# Minibinder mutations against a Ralstonia prophage protein

The target is a prophage protein from Ralstonia, possibly a single domain of it.

Target sequence: MRLVTMEQWDAFSALMEEIHEAMGKMIPIVQGLAVLAANVDPMDPAQESIPINALRAGAEVKKQAEELMERFEVMARICTGEKRKPGESLMEFIERFGAMDEGEIHGAMARNGVRLVGRRK

Starting binder sequence: SKEKIIKNLRILKEAIGKKNGSKKAEKLIKEILKELGGKSPNARSILEFILEFAEILDEDEDEDEDEDELEEIKDLLQFFIELAIFFIKRE

This is the structural model for those sequences.
Amino acid sequence: MRLVTMEQWDAFSALMEEIHEAMGKMIPIVQGLAVLAANVDPMDPAQESIPINALRAGAEVKKQAEELMERFEVMARICTGEKRKPGESLMEFIERFGAMDEGEIHGAMARNGVRLVGRRK
Amino acid sequence: SKEKIIKNLRILKEAIGKKNGSKKAEKLIKEILKELGGKSPNARSILEFILEFAEILDEDEDEDEDEDELEEIKDLLQFFIELAIFFIKRE
């Protein structure tokens, strides 16, 4: 039996919200990168680097998102005992949690021998 | 339908990961964009980004470019395909 404090649970919940906010913030970045790439003037040498810099910016967006999703995977294992399934990506794992209601999450905790303890809100 | 669009996005993700799949990827992206229409503008923005770089991937595969660099580009595009699915499910 593994015990999880309310403080750990609150941190886990906040991380899910942080991931959803980060996903939303990626959209204007991706929109800007798409516009920059689509509007490159091939006759202007000052624009020669825009496509490669757009790729680099996209890769940085991916890297930062993956770091956050890896933190989620660790906290999900600690707080619920759930692990990624074979072949499941980090994003699919997060989506699976987002689709679970409270009862489903508590069921997963019970199956994994995890119990939430601590002060009541 | 959302289900058909998501299915085609998963086909696109698999195709990008295969050697010489990039030419089919560009065509499939355009078909997905047509079916998406004005729906799910966030997913549309992501697919437009992917489309800009699918041609680069196609040229690199034809010229036997550095396989590590190609794999990084493929991983990037696959990540953004999953992000598009994420937004379609939420919208």
């Amino acid at each position: 039996m593994r015990l999880v404090t309310m403080e750990q649970w609150d941190a886990f919940s906040a991380l899910m919200e942080e991931i959803h906010e980060a996903m939303g913030k990626m959209i204007p970045i991706v929109q800007g990168l798409a516009v920059l790439a689509a509007n490159v003037d091939p006759m202007d040498p000052a624009q020669e680097s825009i496509p490669i810099n757009a790729l680099r910016a996209g890769a940085e967006v991916k890297k930062q998102a993956e770091e956050l999703m890896e933190r989620f995977e660790v906290m999900a294992r600690i707080c619920t005992g759930e692990k990624r399934k074979p072949g499941e990506s980090l994003m699919e794992f997060i989506e699976r949690f987002g689709a679970m209601d409270e009862g489903e999450i508590h069921g997963a905790m019970a199956r994994n021998g995890v119990r939430l303890v601590g002060r009541r809100k | 339908s959302k289900e058909k669009i998501i299915k085609n996005l998963r086909i696109l993700k698999e195709a990008i990961g295969k050697k010489n799949g990039s030419k089919k990827a560009e065509k499939l992206i355009k078909e997905i964009l047509k079916e998406l229409g004005g729906k799910s503008p966030n997913a549309r923005s992501i697919l437009e980004f992917i489309l800009e770089f699918a041609e680069i991937l196609d040229e690199d595969e034809d010229e036997d470019e550095d396989e590590d660099e190609l794999e990084e580009i493929k991983d990037l595009l696959q990540f953004f395909i999953e992000l598009a699915i994420f937004f379609i499910k939420r919208e």

All structures and binding outcomes here are predictions from modeled interfaces, not measurements.

## Trial 1: F49Q+E52D+E82R

The F49Q+E52D+E82R variant is predicted to bind far less tightly than the starting design, which remains the current lead. Originally, binder F49 and E52 in helix 3 rest on target V30/L33 and A37/A38, respectively, while E82 in helix 4 hydrogen-bonds to target S89. The variant has no reliable pose. Putting polar glutamine on a hydrophobic patch is a plausible cost, but the mutations cannot be separated.

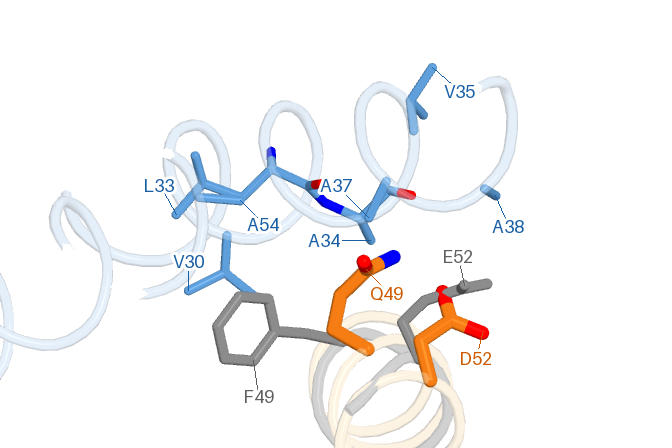
F49Q and E52D, with the variant laid onto the earlier design's pose, near target V30, L33, A37 and A38 (old side chains gray, new ones orange, target residues blue). Each close-up shows one of several predicted models, with close polar atoms joined by dashes; the description keeps to bonds found in a majority of the models.

## Trial 2: F80Y

With F80Y, the binder is expected to bind more avidly, and this variant becomes the current lead. Binder F80 in helix 4 lies against target V30 and G58. Tyrosine keeps that packing and adds a hydrogen bond to the G58 backbone. Glycine has no side chain to shield its backbone, which probably lets the hydroxyl reach a partner.

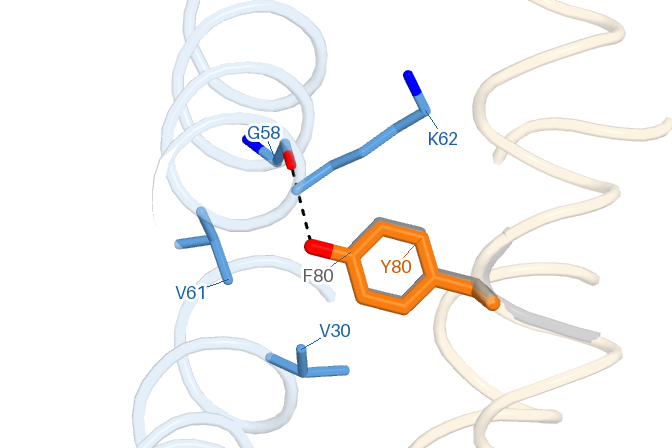
F80Y with target V30, G58, V61 and K62.

## Trial 3: E52F

E52F makes essentially no difference to predicted complex formation and is not kept. Binder E52 touches target A37 and A38, whereas phenylalanine touches A37 and P51. The ring seems to exchange one small contact for another.

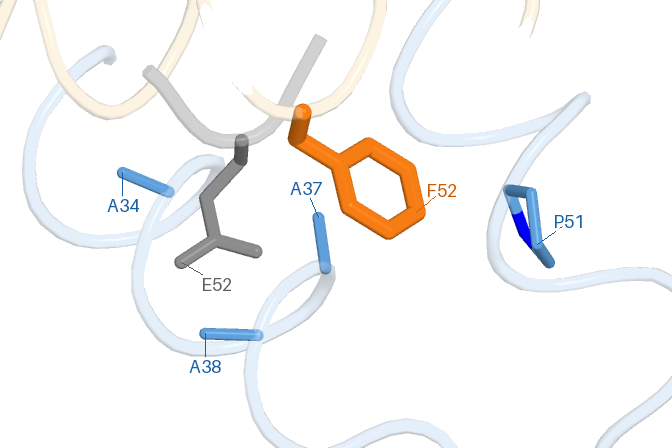
E52F with target A37, A38 and P51.

## Trial 4: N42V

In silico, the N42V variant's affinity falls far below that of the current lead. Valine in binder helix 3 still meets target I27, as asparagine does. Elsewhere, however, binder I46 loses target I27, F53 loses A54 and F79 loses E66. Such scattered losses suggest a shift in how the binder sits, which the local contact does not explain.

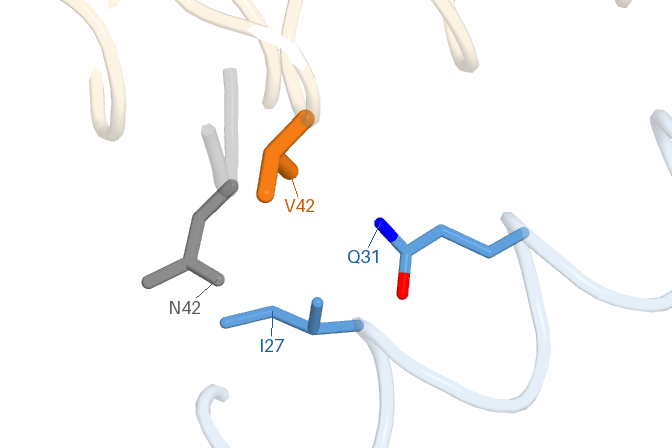
N42V with target I27 and Q31.

## Trial 5: E52Y+D75Q+F79Y

When E52Y+D75Q+F79Y is modeled, the complex is strongly destabilized, and no dependable pose emerges. In the current lead, binder D75 only grazes target K62, while F79 in helix 4 nestles among target K62, E66, M69 and M91. Since position 52 tolerates phenylalanine, suspicion falls on the lost charge at 75 or a poorly accommodated hydroxyl at 79, but neither is isolated.

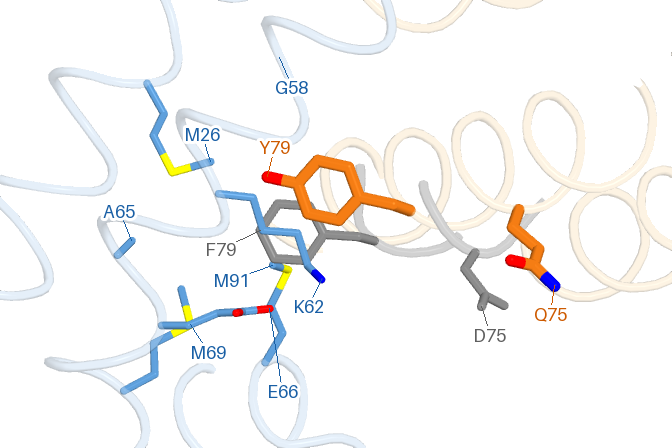
F79Y and D75Q with target K62, E66, M69 and M91.

## Trial 6: L76Q

The L76Q variant is predicted to bind less tightly than the current lead. Binder L76 in helix 4 fits against target L55, G58, A59 and K62. Glutamine hydrogen-bonds to the backbone of L55 and A59 but gives up packing on L55. The new bonds apparently fail to repay the lost hydrophobic contact and the cost of stripping water from an amide.

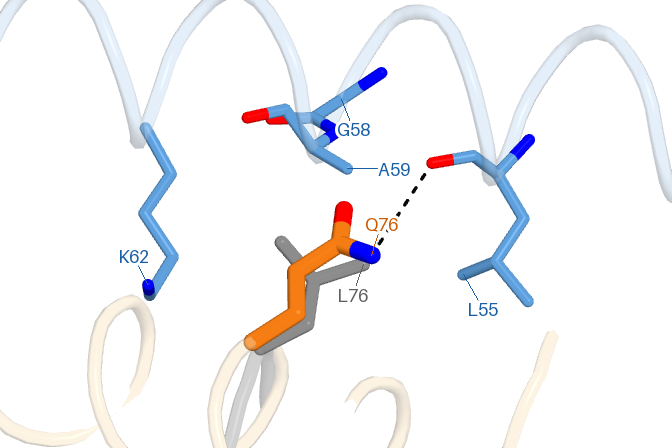
L76Q with target L55, G58, A59 and K62.

## Trial 7: F53N

With F53N, the binder is expected to bind much less avidly. Binder F53 in helix 3 covers target A54 and L55, whereas the small, polar asparagine makes no lasting contact. Binder Y80 also loses its hydrogen bond to target G58, and E52 and F79 lose some packing. A new salt bridge from binder R10 to target E92 and a contact from F79 to target M26 do not compensate, suggesting that the ring anchors this end of the interface.

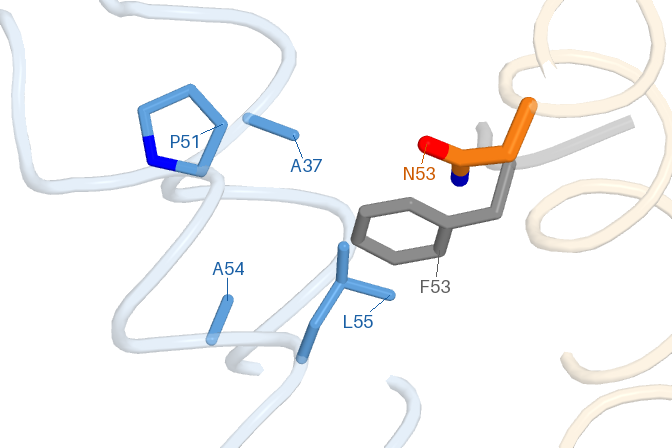
F53N with target A37, P51, A54 and L55.

## Trial 8: E48D+F53L+F79V

E48D+F53L+F79V brings a large loss in predicted complex formation, leaving the pose uncertain. Binder E48 in helix 3 only brushes target A34, but F53 and F79 both pack into the interface. Their replacements are hydrophobic yet smaller, so reduced surface coverage is a plausible cause, although no single mutation can be blamed.

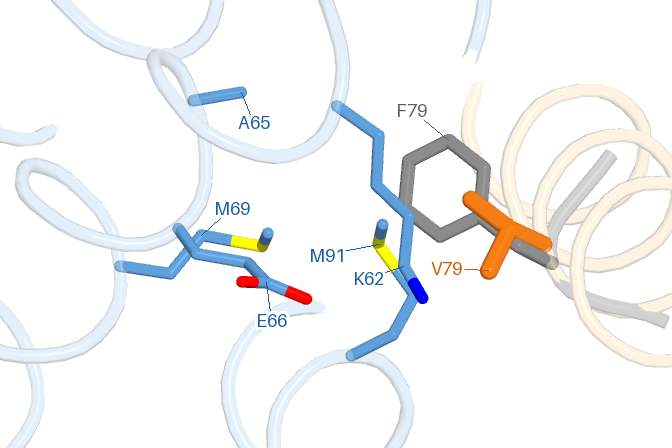
F79V with target K62, A65, E66, M69 and M91.

## Trial 9: E52A

In silico, the E52A variant's affinity is on par with the current lead, which stays in place. Alanine gives up the packing on target A37 and A38, retaining only a faint touch on A37, and binder F49 loses target A34. With glutamate, phenylalanine and alanine all faring alike, position 52 appears to contribute little.

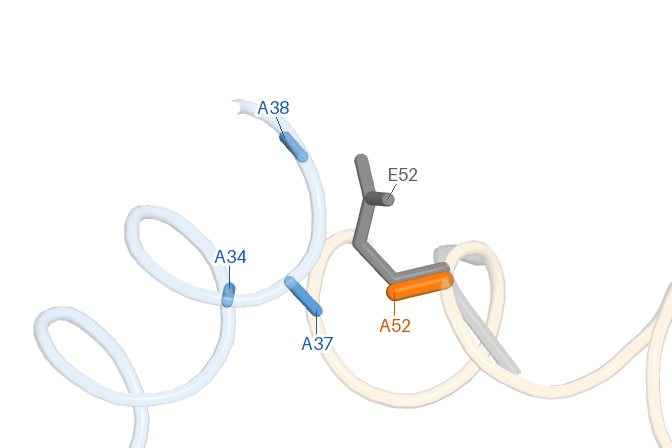
E52A with target A34, A37 and A38.

## Trial 10: S45N+L76F+F87E

When S45N+L76F+F87E is modeled, the complex is severely destabilized and has no trustworthy pose. In the current lead, binder S45 in helix 3 hydrogen-bonds to target Q31, L76 lies by target G58, and F87 in helix 4 covers target M23 and I27. A carboxylate on that last, nonpolar patch is probably costly, though the larger side chains at 45 and 76 may contribute.

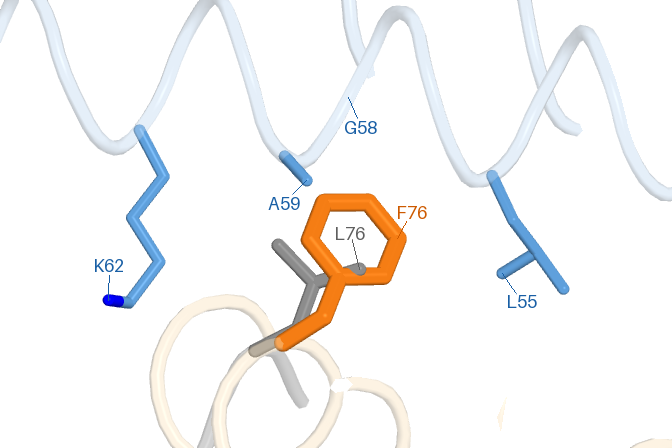
L76F with target L55, G58, A59 and K62.

## Trial 11: I73L

The I73L variant is predicted to bind about as tightly as the current lead and is not adopted. Either isomer at this position in binder helix 4 touches target L55, so the branching seems unimportant. Binder F49 loses target A34 at no evident cost.

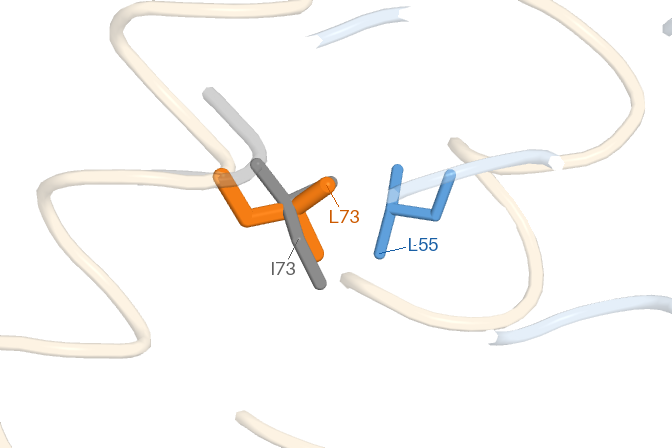
I73L with target L55.

## Trial 12: Y80I

With Y80I, the binder is expected to bind far less avidly. Binder Y80 packs against target V30 and G58 and bonds to the G58 backbone, while the isoleucine variant cannot be placed with confidence. Phenylalanine also lacks the hydroxyl yet supports the starting complex, so the ring's reach and flat shape probably matter most.

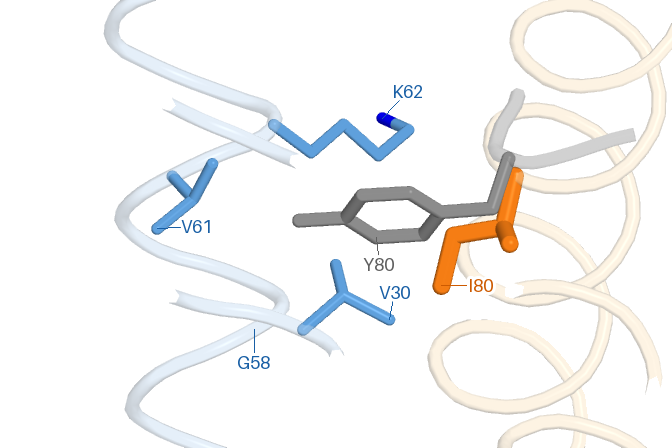
Y80I with target V30, G58, V61 and K62.

## Trial 13: I73L+Y80F+F86N

I73L+Y80F+F86N leaves predicted complex formation about the same, so the current lead stands. Binder L73 still meets target L55, while F80 keeps target V30 but loses G58. In helix 4, replacing F86 with asparagine drops target H20, retains M23 and adds packing and hydrogen bonds with E95. Binder E52 also picks up target A34. The bonds to E95 may offset the missing hydroxyl at 80, though F86N is not tested alone.

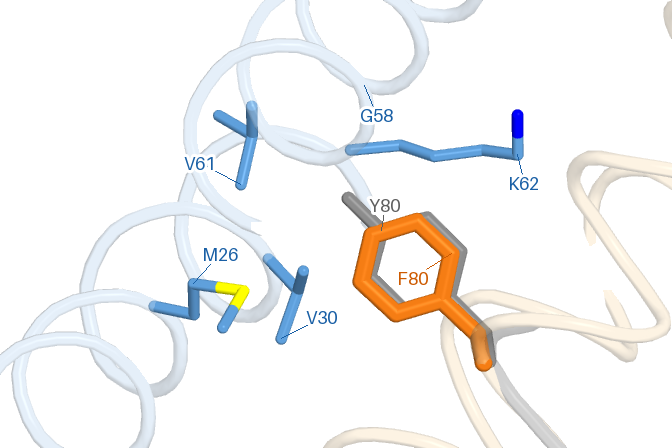
Y80F with target M26, V30 and G58.

## Trial 14: N42L

In silico, the N42L variant's affinity drops sharply relative to the current lead. Leucine keeps target I27 and reaches Q31, but binder S45 loses its hydrogen bond to Q31, I46 loses I27 and F49 loses V30. As with valine, a hydrophobic replacement disturbs other contacts, so asparagine may help position helix 3.

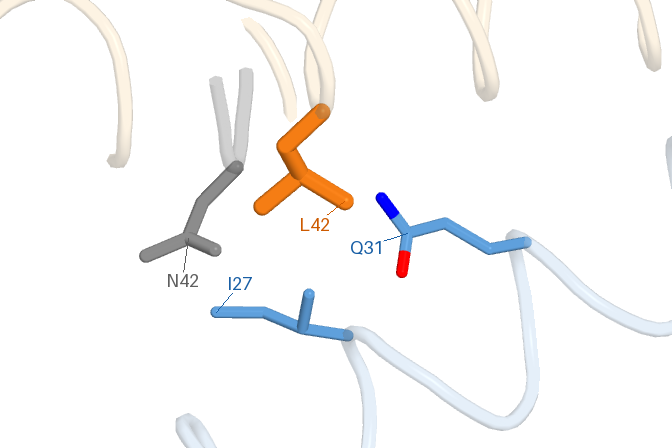
N42L with target I27 and Q31.

## Trial 15: L76F

When L76F is modeled alone, the complex is destabilized. Phenylalanine retains leucine's contacts with target L55, G58 and A59 but loses K62. Together with L76Q, this suggests that the site selects for leucine's shape as well as its hydrophobicity. The loss is smaller than in trial 10, so the other mutations there probably add to the damage.

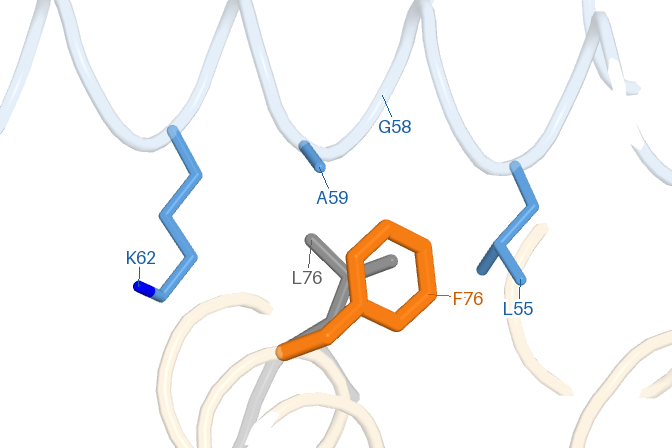
L76F with target L55, G58, A59 and K62.

## Trial 16: E48N+L83Y+F86Y

The E48N+L83Y+F86Y variant is predicted to bind more tightly and becomes the current lead. Binder residue 48 still only skims target A34. In helix 4, L83 packs against target M23, M26 and M91, whereas Y83 packs against M23 and I27 and hydrogen-bonds to the M23 backbone.

Binder F86 rests on target H20 and M23. Y86 instead hydrogen-bonds to H20, lies against M23, M91 and E95, and makes a backbone hydrogen bond with E95. Binder F79 loses target M69. The tyrosines plausibly help by combining packing with polar bonds, but no mutation can be credited individually.

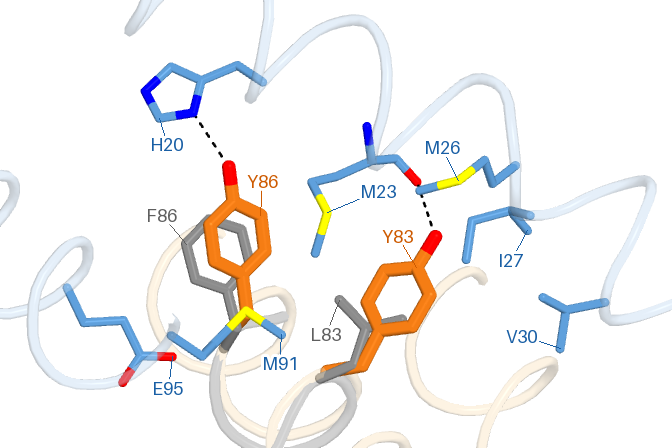
F86Y and L83Y with target H20, M23, I27, M91 and E95.

## Trial 17: I56M+E82A+Y83E

With I56M+E82A+Y83E, the binder is expected to bind much less avidly than the current lead. In binder helix 3, M56 packs against target P51, which isoleucine scarcely reaches. A82 keeps target M91 and removes a like-charge pairing with E92, but forfeits the hydrogen bond to S89.

Binder E83 loses target I27 and the bond to the M23 backbone, placing its charge among target M23, M26 and M91. Binder F79 trades target A65 for M69, and Y80 gains target M26. A carboxylate among methionines is the likeliest cost, though it is not isolated.

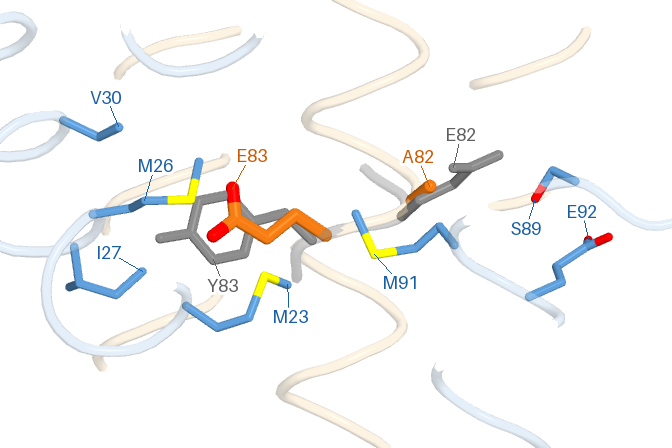
Y83E and E82A with target M23, M26, S89, M91 and E92.

## The final design

The best design is the trial 16 variant, carrying E48N+F80Y+L83Y+F86Y. It is predicted to bind far more tightly than the starting design, with a confidently modeled interface.

Final binder sequence: SKEKIIKNLRILKEAIGKKNGSKKAEKLIKEILKELGGKSPNARSILNFILEFAEILDEDEDEDEDEDELEEIKDLLQFYIEYAIYFIKRE

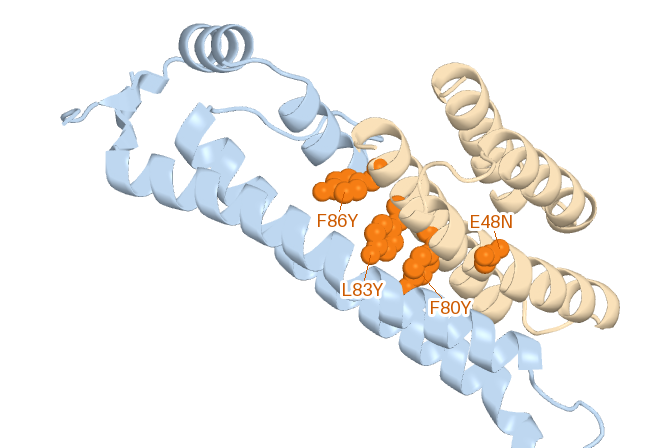
The whole final complex, with the target pale blue, the binder pale orange and the side chains that differ from the start as orange spheres.

## What this target wants from a binder

The predictions favor hydrophobic coverage from binder helices 3 and 4. Binder F53 covers target A54 and L55, and L76 suits the surface around target G58 better than glutamine or phenylalanine. Position 80 needs a ring, preferably tyrosine, which can bond to the target backbone. Binder F49, F79 and F87 cover target V30/L33, K62/M91 and M23/I27, respectively, although they are mutated only in combinations.

Near target H20, M23 and E95, the models favor packing joined to hydrogen bonding, as supplied together by binder Y83 and Y86. They also favor keeping binder N42, while position 52 is permissive and 73 accepts isoleucine or leucine.

The changes to avoid, by these predictions, are hydrophobic replacements at 42, loss of the rings at 53 or 80, and probably acidic side chains at 83 or 87. New hydrogen bonds appear most useful when they preserve the packing around them.